Side-chain requirements for an antibody Fv against a Bacillus CdiA-CT RNase A domain-containing protein

This site on a Bacillus CdiA-CT RNase A domain-containing protein asks a binder to cover nonpolar surface while accommodating nearby charges. Leucine, isoleucine and valine side chains from helices and strands lie alongside lysine, aspartate and glutamate, which are costly to bury without polar partners.

Target sequence: MKRHVGKTDEELSQRLKKDLKITGSSTFKDRATAEKVASEVLKDPKNIKKVEKWLSDPKSRPTLALRYKGNGDVLGRSIERGSNTAEDVTNAKIVLKKGKDGEYILTGYPIK

Starting Fv: VH: EVQLQESGPSLVKPSQTLSLTCSVTGDYDKFDAWSWIRKFPGNKLEYMGYIFFEVFALYHPSLKSRISITRDTSKNQHYLQLSSVTTEDTATYYCANRGLEYWGEGTLVTVSA VL: DIVLTQSPATLSVTPGDSVSLSCRASQSVDDDLHWYQQKSHESPRLLIKYASTLLSGIPSRFSGSGSGTDFTLSINSVETEDFGMYFCQQSYSSIKTFGGGTKLEIK

Folding the sequences together gives this model.
């Protein structure tokens, strides 16, 4: 998650230039916002059922993406590939990964 | 590189809620998930569940209707609540990290009328 | 639930003997099988993780082997401090389970 927290618009643009495979570059405005989003996603009963099902199936994919639908409050900024401008974004994704020692938060980032 | 210590009542009456605290010292922030385990008379160990991050908890199916595991990161503590206890819940309760490498000393909780 | 069956339930030996403790899983757990020692009035102590990886500080007389459903903990030349309970535990499922234990006792 650190690559997606507290980045400037120029840092977002530089990431797009360095990693040609990504379709966008985004950042949460601060760590507190990122942690709140992760907490809200992981306490949502619908997401809890998804995570429980994913963990209980040893043959499920190694990652699970969970969406956070915001309430319109700005969570951070994003630049899409092909755009010259960052924009405020209000939604997010949190990605969990199965590890040898248990699941962990692989990444999280705000989205439009 | 962490030390864990359970605390709470040693005697609980049937139908009450058992509440335990695990206090963690050392490299607390190095771990992202915390577990509770209990050992029954007769040396049977049961993994009760864990809390991941701040709020996600996964529980043994047999306990799911009456267990709650929570944490307070500001105090380096996590908590077990087990409701509607019976004498069959008499056990030594341990807290541990998710990988079960670091265990508390354990606390015996007796459930009796 | 993944059931772990440990055998024998009790193993009586003289210090210096070499022993093997068995753990059988009801389904494959790959190498996600761990071994613990618990002495009277102490907390469990992790000896071996992932079937065969010995934890730092554990004597080299302990070793583990196996994968899938059949696992073995071996103690080469048992010492007096080795007596106590031994448990296997699987982490293949997020809800972990333990075996019923093997008591290692002095003959």
């Amino acid at each position: 998650m650190k690559r997606h927290v507290g980045k400037t618009d120029e840092e977002l643009s530089q990431r797009l230039k360095k990693d040609l495979k990504i379709t966008g570059s985004s950042t949460f405005k601060d760590r507190a916002t990122a942690e709140k989003v992760a907490s809200e996603v992981l306490k949502d009963p619908k997401n809890i059922k998804k995570v429980e099902k994913w963990l209980s199936d040893p043959k499920s994919r190694p990652t699970l993406a969970l969406r956070y639908k915001g309430n319109g409050d700005v969570l951070g900024r994003s630049i899409e590939r092909g755009s010259n401008t960052a924009e405020d974004v209000t939604n997010a994704k949190i990605v969990l990964k199965k590890g040898k020692d248990g699941e962990y938060i692989l990444t999280g980032y705000p989205i439009k | 590189e962490v030390q864990l210590q359970e605390s709470g009542p040693s005697l609980v009456k049937p139908s009450q809620t058992l509440s335990l605290t695990c206090s963690v010292t050392g490299d607390y922030d190095k771990f992202d998930a915390w577990s509770w385990i209990r050992k029954f008379p007769g040396n049977k160990l049961e993994y009760m569940g864990y809390i991941f991050f701040e709020v996600f908890a996964l529980y043994h199916p047999s306990l799911k209707s009456r267990i709650s595991i929570t944490r307070d990161t500001s105090k380096n503590q996590h908590y077990l609540q087990l409701s509607s206890v019976t004498t069959e819940d008499t056990a030594t309760y341990y807290c541990a990290n998710r990988g079960l490498e670091y265990w508390g000393e354990g606390t015996l909780v007796t459930v009796s009328a | 639930d993944i059931v772990l069956t440990q055998s024998p339930a009790t193993l009586s030996v003289t210090p210096g003997d070499s022993v093997s403790l068995s753990c059988r899983a009801s389904q494959s757990v790959d190498d996600d099988l761990h071994w613990y020692q618990q002495k009277s009035h102490e907390s469990p102590r992790l000896l071996i993780k992932y079937a065969s990886t010995l934890l730092s500080g554990i004597p080299s007389r302990f070793s583990g082997s196996g994968s899938g459903t059949d696992f073995t903990l071996s103690i080469n030349s048992v010492e007096t401090e080795d007596f106590g309970m031994y448990f296997c535990q699987q982490s293949y499922s997020s809800i972990k389970t333990f075996g019923g234990g093997t008591k290692l006792e002095i003959k």

All structures and binding outcomes here are computational estimates, and none has been measured. Numbering is sequential along each chain rather than by an antibody convention. Binder residues are marked VH or VL, and unmarked residues belong to the target.

The first candidate pairs VH Phe53→Tyr with VL Tyr50→Phe and ranks lower than the starting design. Originally, VH Phe53 in CDR-H2 rests against Ala38, Ser39, Leu42 and Ile105, while VL Tyr50 in CDR-L2 lies along Lys100 and hydrogen-bonds to its backbone and to Asp101. Adding a hydroxyl at a largely nonpolar patch and removing one at a polar loop could both be costly, but the candidate has no reliable pose to show this.

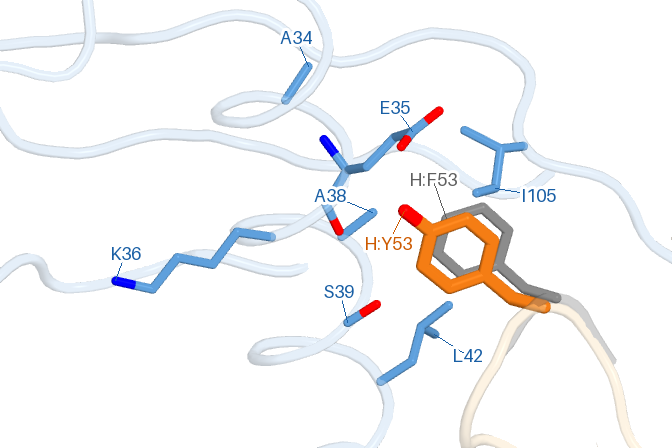
VH Phe53→Tyr is overlaid on the earlier pose near target Ala38, Ser39, Leu42 and Ile105, with the old side chain gray, the new one orange and target residues blue. In every panel, a dashed line is a polar contact in that particular model; the description keeps to bonds found in a majority of the models.

With VH Arg98→Gln and VL Tyr50→Asp, predicted binding is much weaker. VH Arg98 in CDR-H3 starts with a salt bridge to Glu103 and hydrogen bonds to the backbone of Asp101 and Glu103. The new contacts are uncertain, although an aspartate at VL 50 would lose the ring against Lys100 and might repel Asp101.

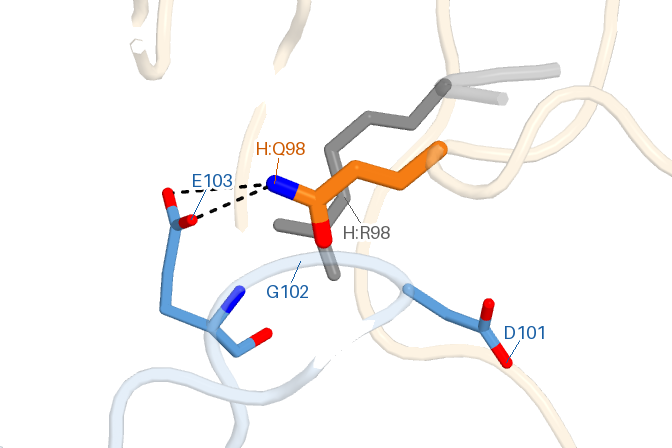
VH Arg98→Gln is shown with target Asp101, Gly102 and Glu103.

Combining VH Phe56→Arg with VL Tyr50→Gln is strongly disfavored by the calculation. VH Phe56 covers the helix residues Ile48 and Val51, which would presumably be poor neighbors for a charged group. No dependable complex emerges, and the loss of the VL tyrosine may also contribute.

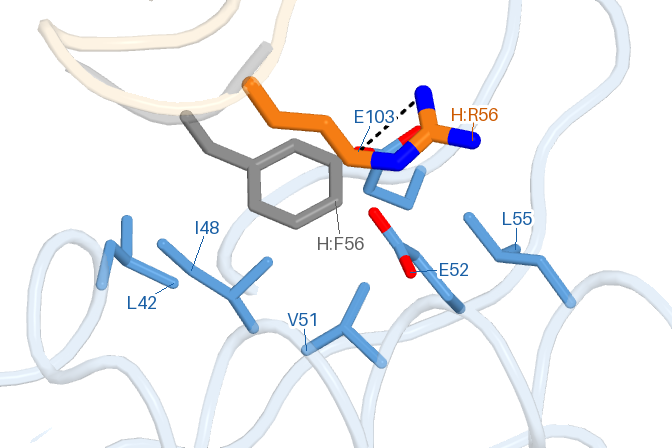
VH Phe56→Arg is shown near target Leu42, Ile48 and Val51.

The candidate carrying VH Phe56→Ile and VL Ser93→Met ranks far higher and becomes the best design so far. VH Ile56 keeps the contacts with Ile48 and Val51, and VL Met93 in CDR-L3 reaches Pro58, where serine has no steady partner. Nearby, VH Phe52 trades Tyr104 and Ile105 for Val51 and Leu55, while VH Phe53 leaves Ala38 and gains Leu96. A better nonpolar fit is a plausible cause, though neither mutation can be credited alone. Both are carried forward.

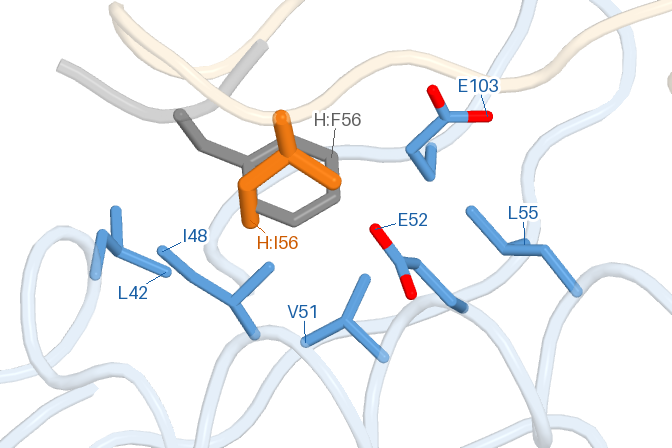
VH Phe56→Ile is shown near target Ile48, Val51 and Leu55.

On this new background, VH Phe53→Tyr with VH Leu58→Tyr is much less likely to bind, by the model. In the best design so far, VH Phe53 sits among Leu42, Leu96, Glu103, Tyr104 and Ile105, and VH Leu58 touches Glu52 and Leu55. Larger, more polar side chains may fit these places poorly, but the candidate cannot be positioned with confidence.

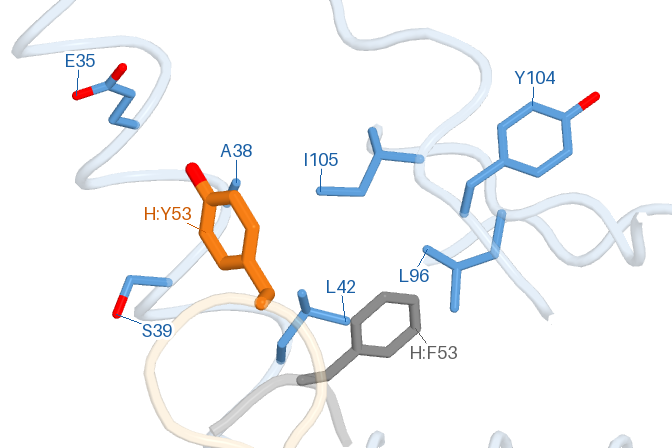
VH Phe53→Tyr is shown among target Leu42, Leu96, Tyr104 and Ile105.

VL Asp31→Arg together with VL Ser94→Asn ranks far lower than the best design so far. VL Asn94 gains a hydrogen bond to the backbone of Leu55, a residue that serine only grazes. In CDR-L1, however, the salt bridge from VL Asp31 to Lys100 disappears, and arginine finds no steady partner. Reversing the charge beside that lysine may outweigh the new bond.

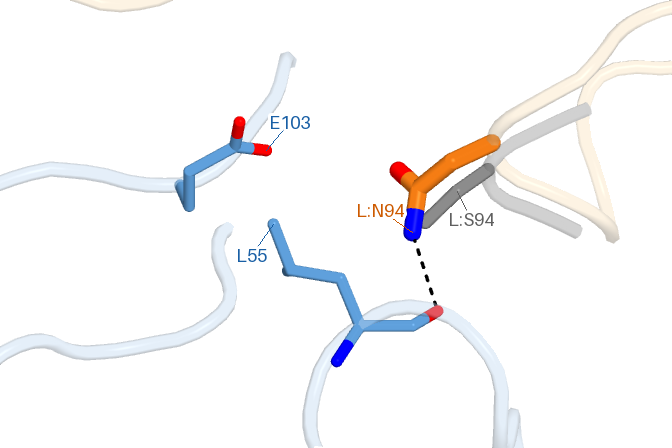
VL Ser94→Asn is shown with target Leu55 and Glu103.

Introducing VH Tyr50→Asp and VH Phe53→Arg makes predicted binding far weaker. The first mutation replaces a hydrogen-bond partner of Glu103 with a like charge, and the second puts a charge where a ring meets Leu42, Leu96 and Ile105. Either could be harmful, though the resulting geometry is unresolved.

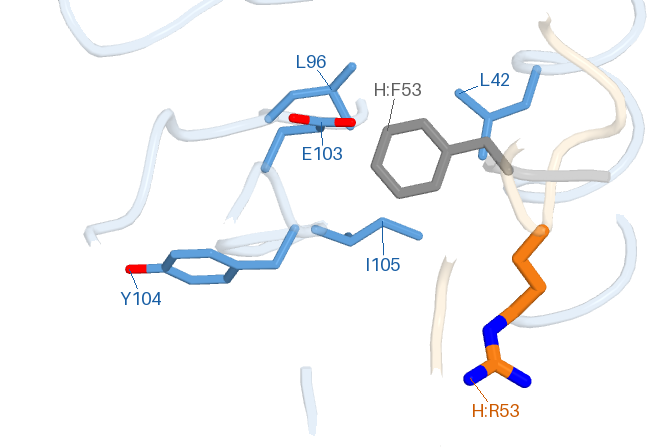
VH Phe53→Arg is overlaid on the earlier pose beside target Leu42, Leu96 and Ile105.

VH Arg98→His, paired with the reversion VL Met93→Ser, is heavily disfavored by the calculation. Histidine hydrogen-bonds to Glu103 in place of the salt bridge but no longer lies against Gly102. Serine only brushes Pro58, although VL Tyr92 now contacts it. VH Tyr50 also loses its bond to Glu103, and these scattered changes do not single out a cause.

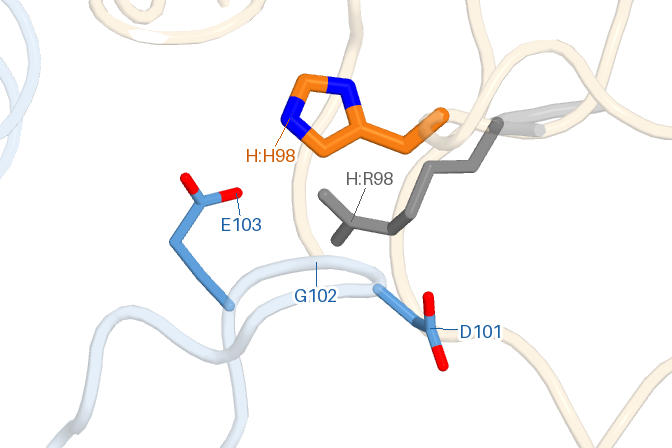
VH Arg98→His is shown beside target Asp101, Gly102 and Glu103.

A candidate with VH Arg98→Lys and VL Tyr50→Trp ranks much lower. Lysine preserves the Glu103 salt bridge but gives up Gly102. Tryptophan lies against Lys100 and Asp101 without the hydrogen bonds that tyrosine makes there. Conserving charge and aromatic character thus appears insufficient along this loop.

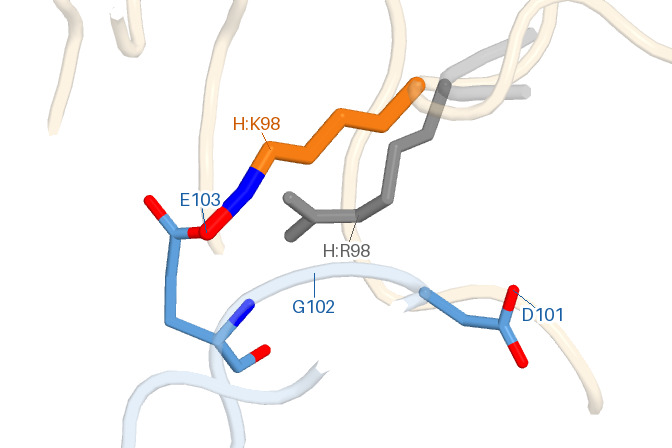
VH Arg98→Lys is shown with target Asp101, Gly102 and Glu103.

When VH Leu58→Tyr accompanies VL Tyr50→Gly, the Fv is far less likely to bind, by the model. Glycine removes the whole side chain that engages Lys100 and Asp101, while tyrosine adds bulk where leucine meets Glu52 and Leu55. Without a trustworthy pose, both explanations remain tentative.

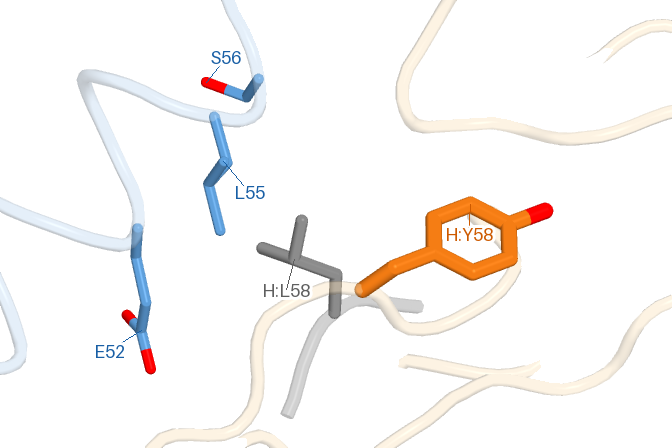
VH Leu58→Tyr is shown near target Glu52, Leu55 and Ser56.

For VH Tyr50→Ile plus VH Phe53→Val, predicted binding is much weaker. An isoleucine side chain cannot hydrogen-bond to Glu103, and valine is probably too short to span the surface from Leu42 to Ile105. The calculation does not settle on a bound arrangement.

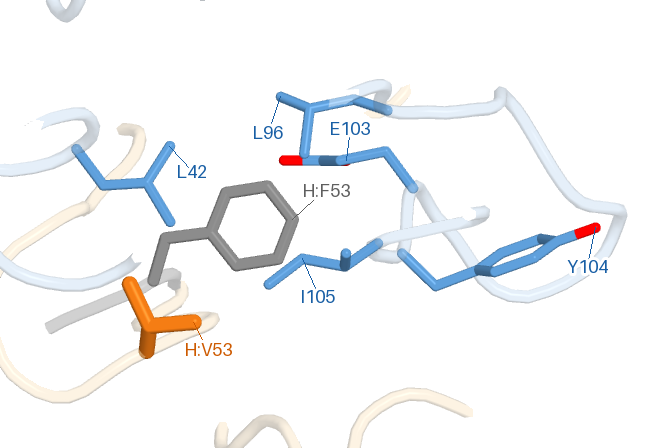
VH Phe53→Val is shown among target Leu42, Leu96 and Ile105.

Mutating VH Tyr50→His and VL Tyr50→Gln gives a candidate that ranks far lower. Histidine scarcely reaches Glu103, glutamine scarcely reaches Lys100, and the hydrogen bonds of both tyrosines are gone. VH Leu58 also loses Glu52. A new hydrogen bond from VL Ser94 to Glu103 apparently does not make up for the shorter side chains.

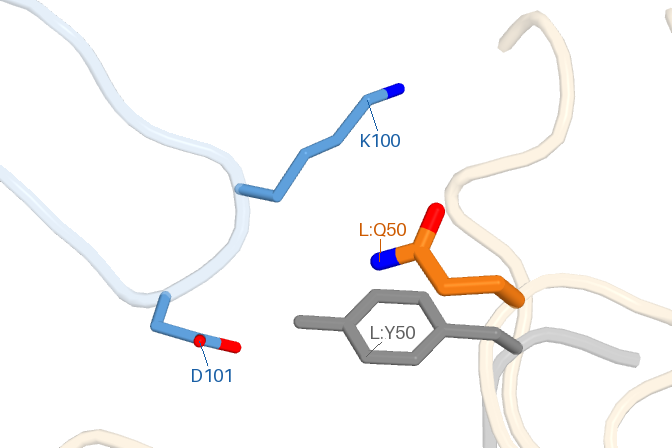
VL Tyr50→Gln is shown with target Lys100 and Asp101.

The pair VH Phe53→Tyr and VL Met93→Val is strongly disfavored by the calculation. Valine still touches Pro58, but VH Tyr53 keeps only Leu42 and Ile105, and VH Phe52 withdraws from Val51 and Leu55. Tyrosine at VH 53 has now ranked lower with several different partners, which suggests, without proving, that its hydroxyl suits this patch poorly.

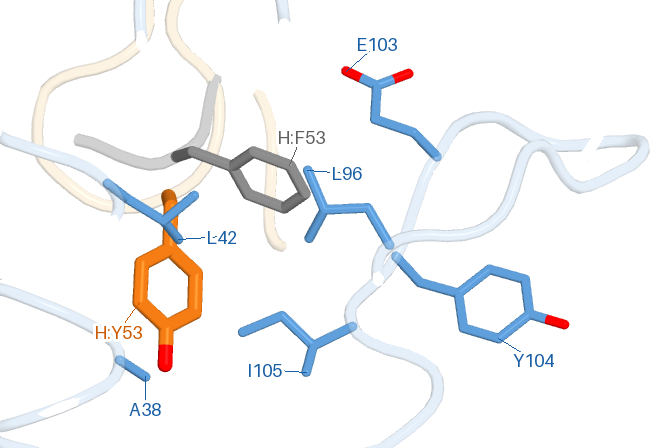
VH Phe53→Tyr is shown near target Ala38, Leu42, Leu96 and Ile105.

With VH Ile56→Leu and VL Asp31→Asn, the Fv ranks much lower. Leucine retains Ile48 and Val51 and adds Leu42, while asparagine reduces the Lys100 salt bridge to a neutral hydrogen bond. VH Phe52 loses Val51 and Leu55, and VH Phe53 loses Leu96. The missing charge or the altered side-chain branching could be responsible.

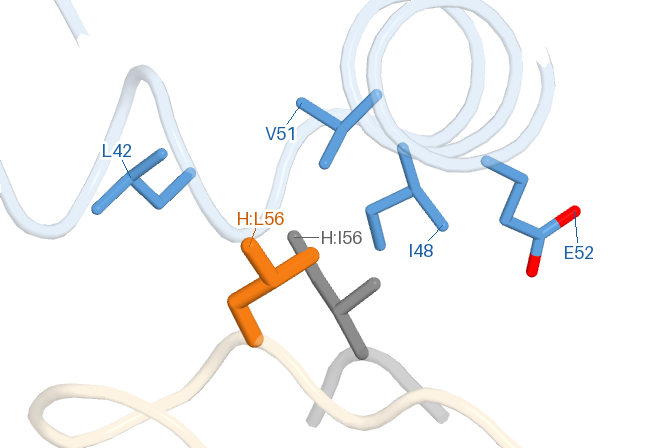
VH Ile56→Leu is shown with target Leu42, Ile48 and Val51.

VH Phe52→Ser combined with VH Ala57→Leu is far less likely to bind, by the model. Serine removes the ring that spans Val51, Leu55 and Glu103, and leucine enlarges a residue that only skims Glu52. Lost packing in CDR-H2 is a reasonable inference, but the new complex is too uncertain to inspect.

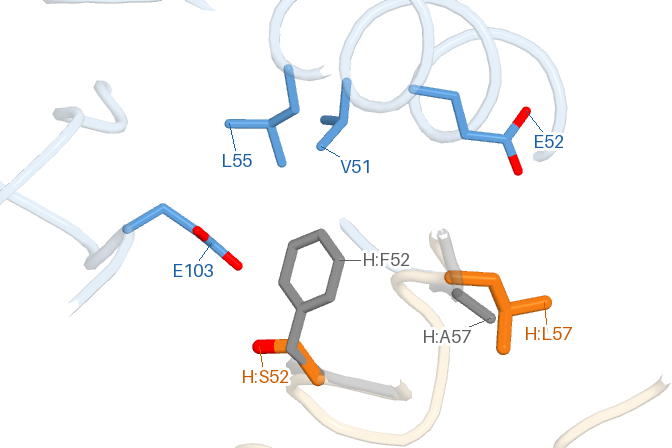
VH Phe52→Ser and VH Ala57→Leu are overlaid on the earlier pose near target Val51, Glu52, Leu55 and Glu103.

After VH Arg98→Ser and VL Ser94→Leu, predicted binding is far weaker. VL Leu94 settles against Leu55, but VH Ser98 makes only glancing contact with Asp101, Gly102 and Glu103. Elsewhere, VH Asp32 in CDR-H1 gains contact with Tyr104 and a hydrogen bond to the Ile105 backbone, and VH Phe52 shifts from Leu55 to Leu96. Serine may be too short to serve as a polar partner for Glu103.

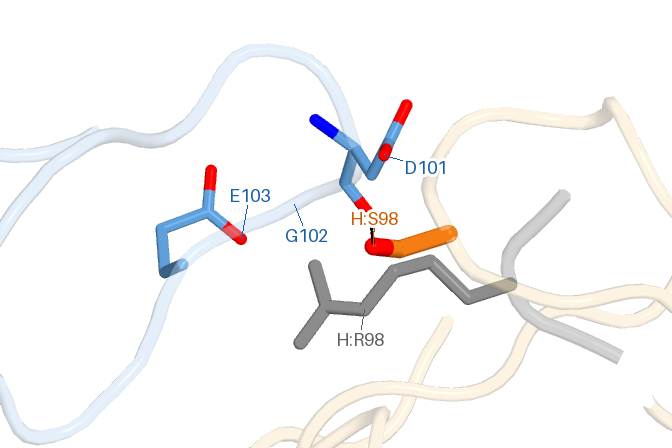
VH Arg98→Ser is shown beside target Asp101, Gly102 and Glu103.

The candidate with VH Arg98→Asn and VL Asp32→Lys ranks higher, and both mutations are kept. Asparagine stays against Gly102 and exchanges the Glu103 salt bridge for a hydrogen bond. VL Lys32 gives up the salt bridge to Lys100 and has no steady contact, and VH Tyr50 loses its hydrogen bond to Glu103. VH Asp32 and VH Phe52 gain the same contacts as in the preceding, disfavored candidate, so the contacts do not clearly explain the improvement.

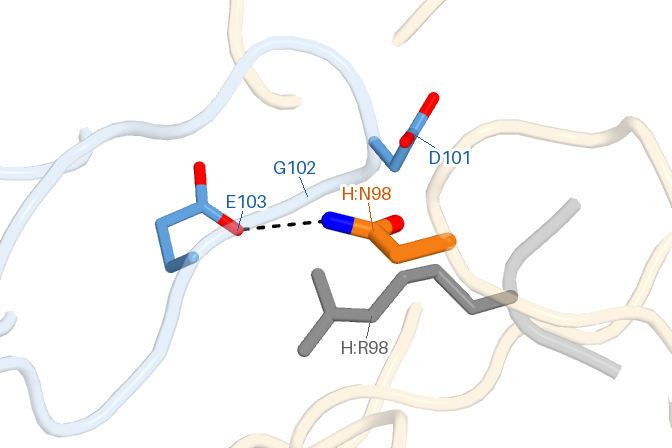
VH Arg98→Asn is shown with target Asp101, Gly102 and Glu103.

This last candidate is the best overall. It carries VH Phe56→Ile, VH Arg98→Asn, VL Asp32→Lys and VL Ser93→Met, ranks far higher than the starting design, and has a confidently predicted interface.

Final Fv: VH: EVQLQESGPSLVKPSQTLSLTCSVTGDYDKFDAWSWIRKFPGNKLEYMGYIFFEVIALYHPSLKSRISITRDTSKNQHYLQLSSVTTEDTATYYCANNGLEYWGEGTLVTVSA VL: DIVLTQSPATLSVTPGDSVSLSCRASQSVDDKLHWYQQKSHESPRLLIKYASTLLSGIPSRFSGSGSGTDFTLSINSVETEDFGMYFCQQSYMSIKTFGGGTKLEIK

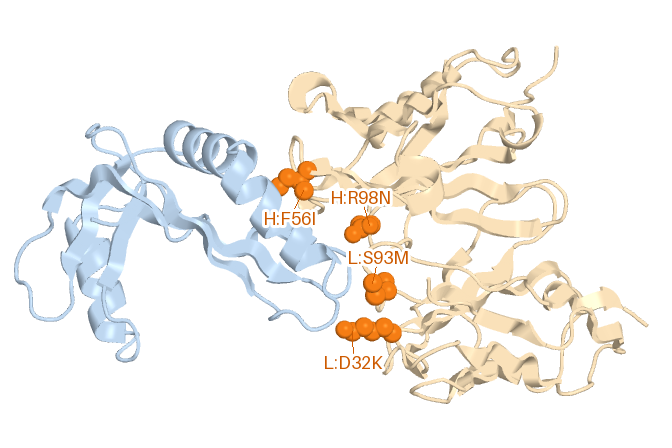
The whole final complex is shown with the target pale blue, the binder pale orange and the side chains that differ from the start as orange spheres.

The predictions favor a nonpolar CDR-H2 core over the target's helices and strands. Phenylalanines at VH 52 and 53 together cover Leu42, Val51, Leu96, Tyr104 and Ile105, isoleucine at VH 56 meets Ile48 and Val51, and VH Tyr50 and VH Leu58 rest on Leu55. VL Tyr92 and VL Met93 extend this packing to Pro58.

Around that core, they favor well-placed polar groups: asparagine at VH 98 for Gly102 and Glu103, where a positive charge is not required, and tyrosine at VL 50 for Lys100 and its backbone. Salt bridges join VH Glu54 to Lys43 and VL Lys49 to Asp101, although VH Glu101 leaves a like charge near that aspartate. VH Asp32, VH Gly99 and VL Ser94 hydrogen-bond to the target backbone.

Because mutations come in pairs, advice on any single position is an inference. With that limit, the predictions argue against a hydroxyl, a charge or a small side chain at VH 53, serine at VH 52, arginine or leucine at VH 56, and tyrosine at VH 58. They also disfavor replacing either Tyr50 of VH or VL, removing the negative charge at VL 31, and placing glutamine, histidine, lysine or serine at VH 98.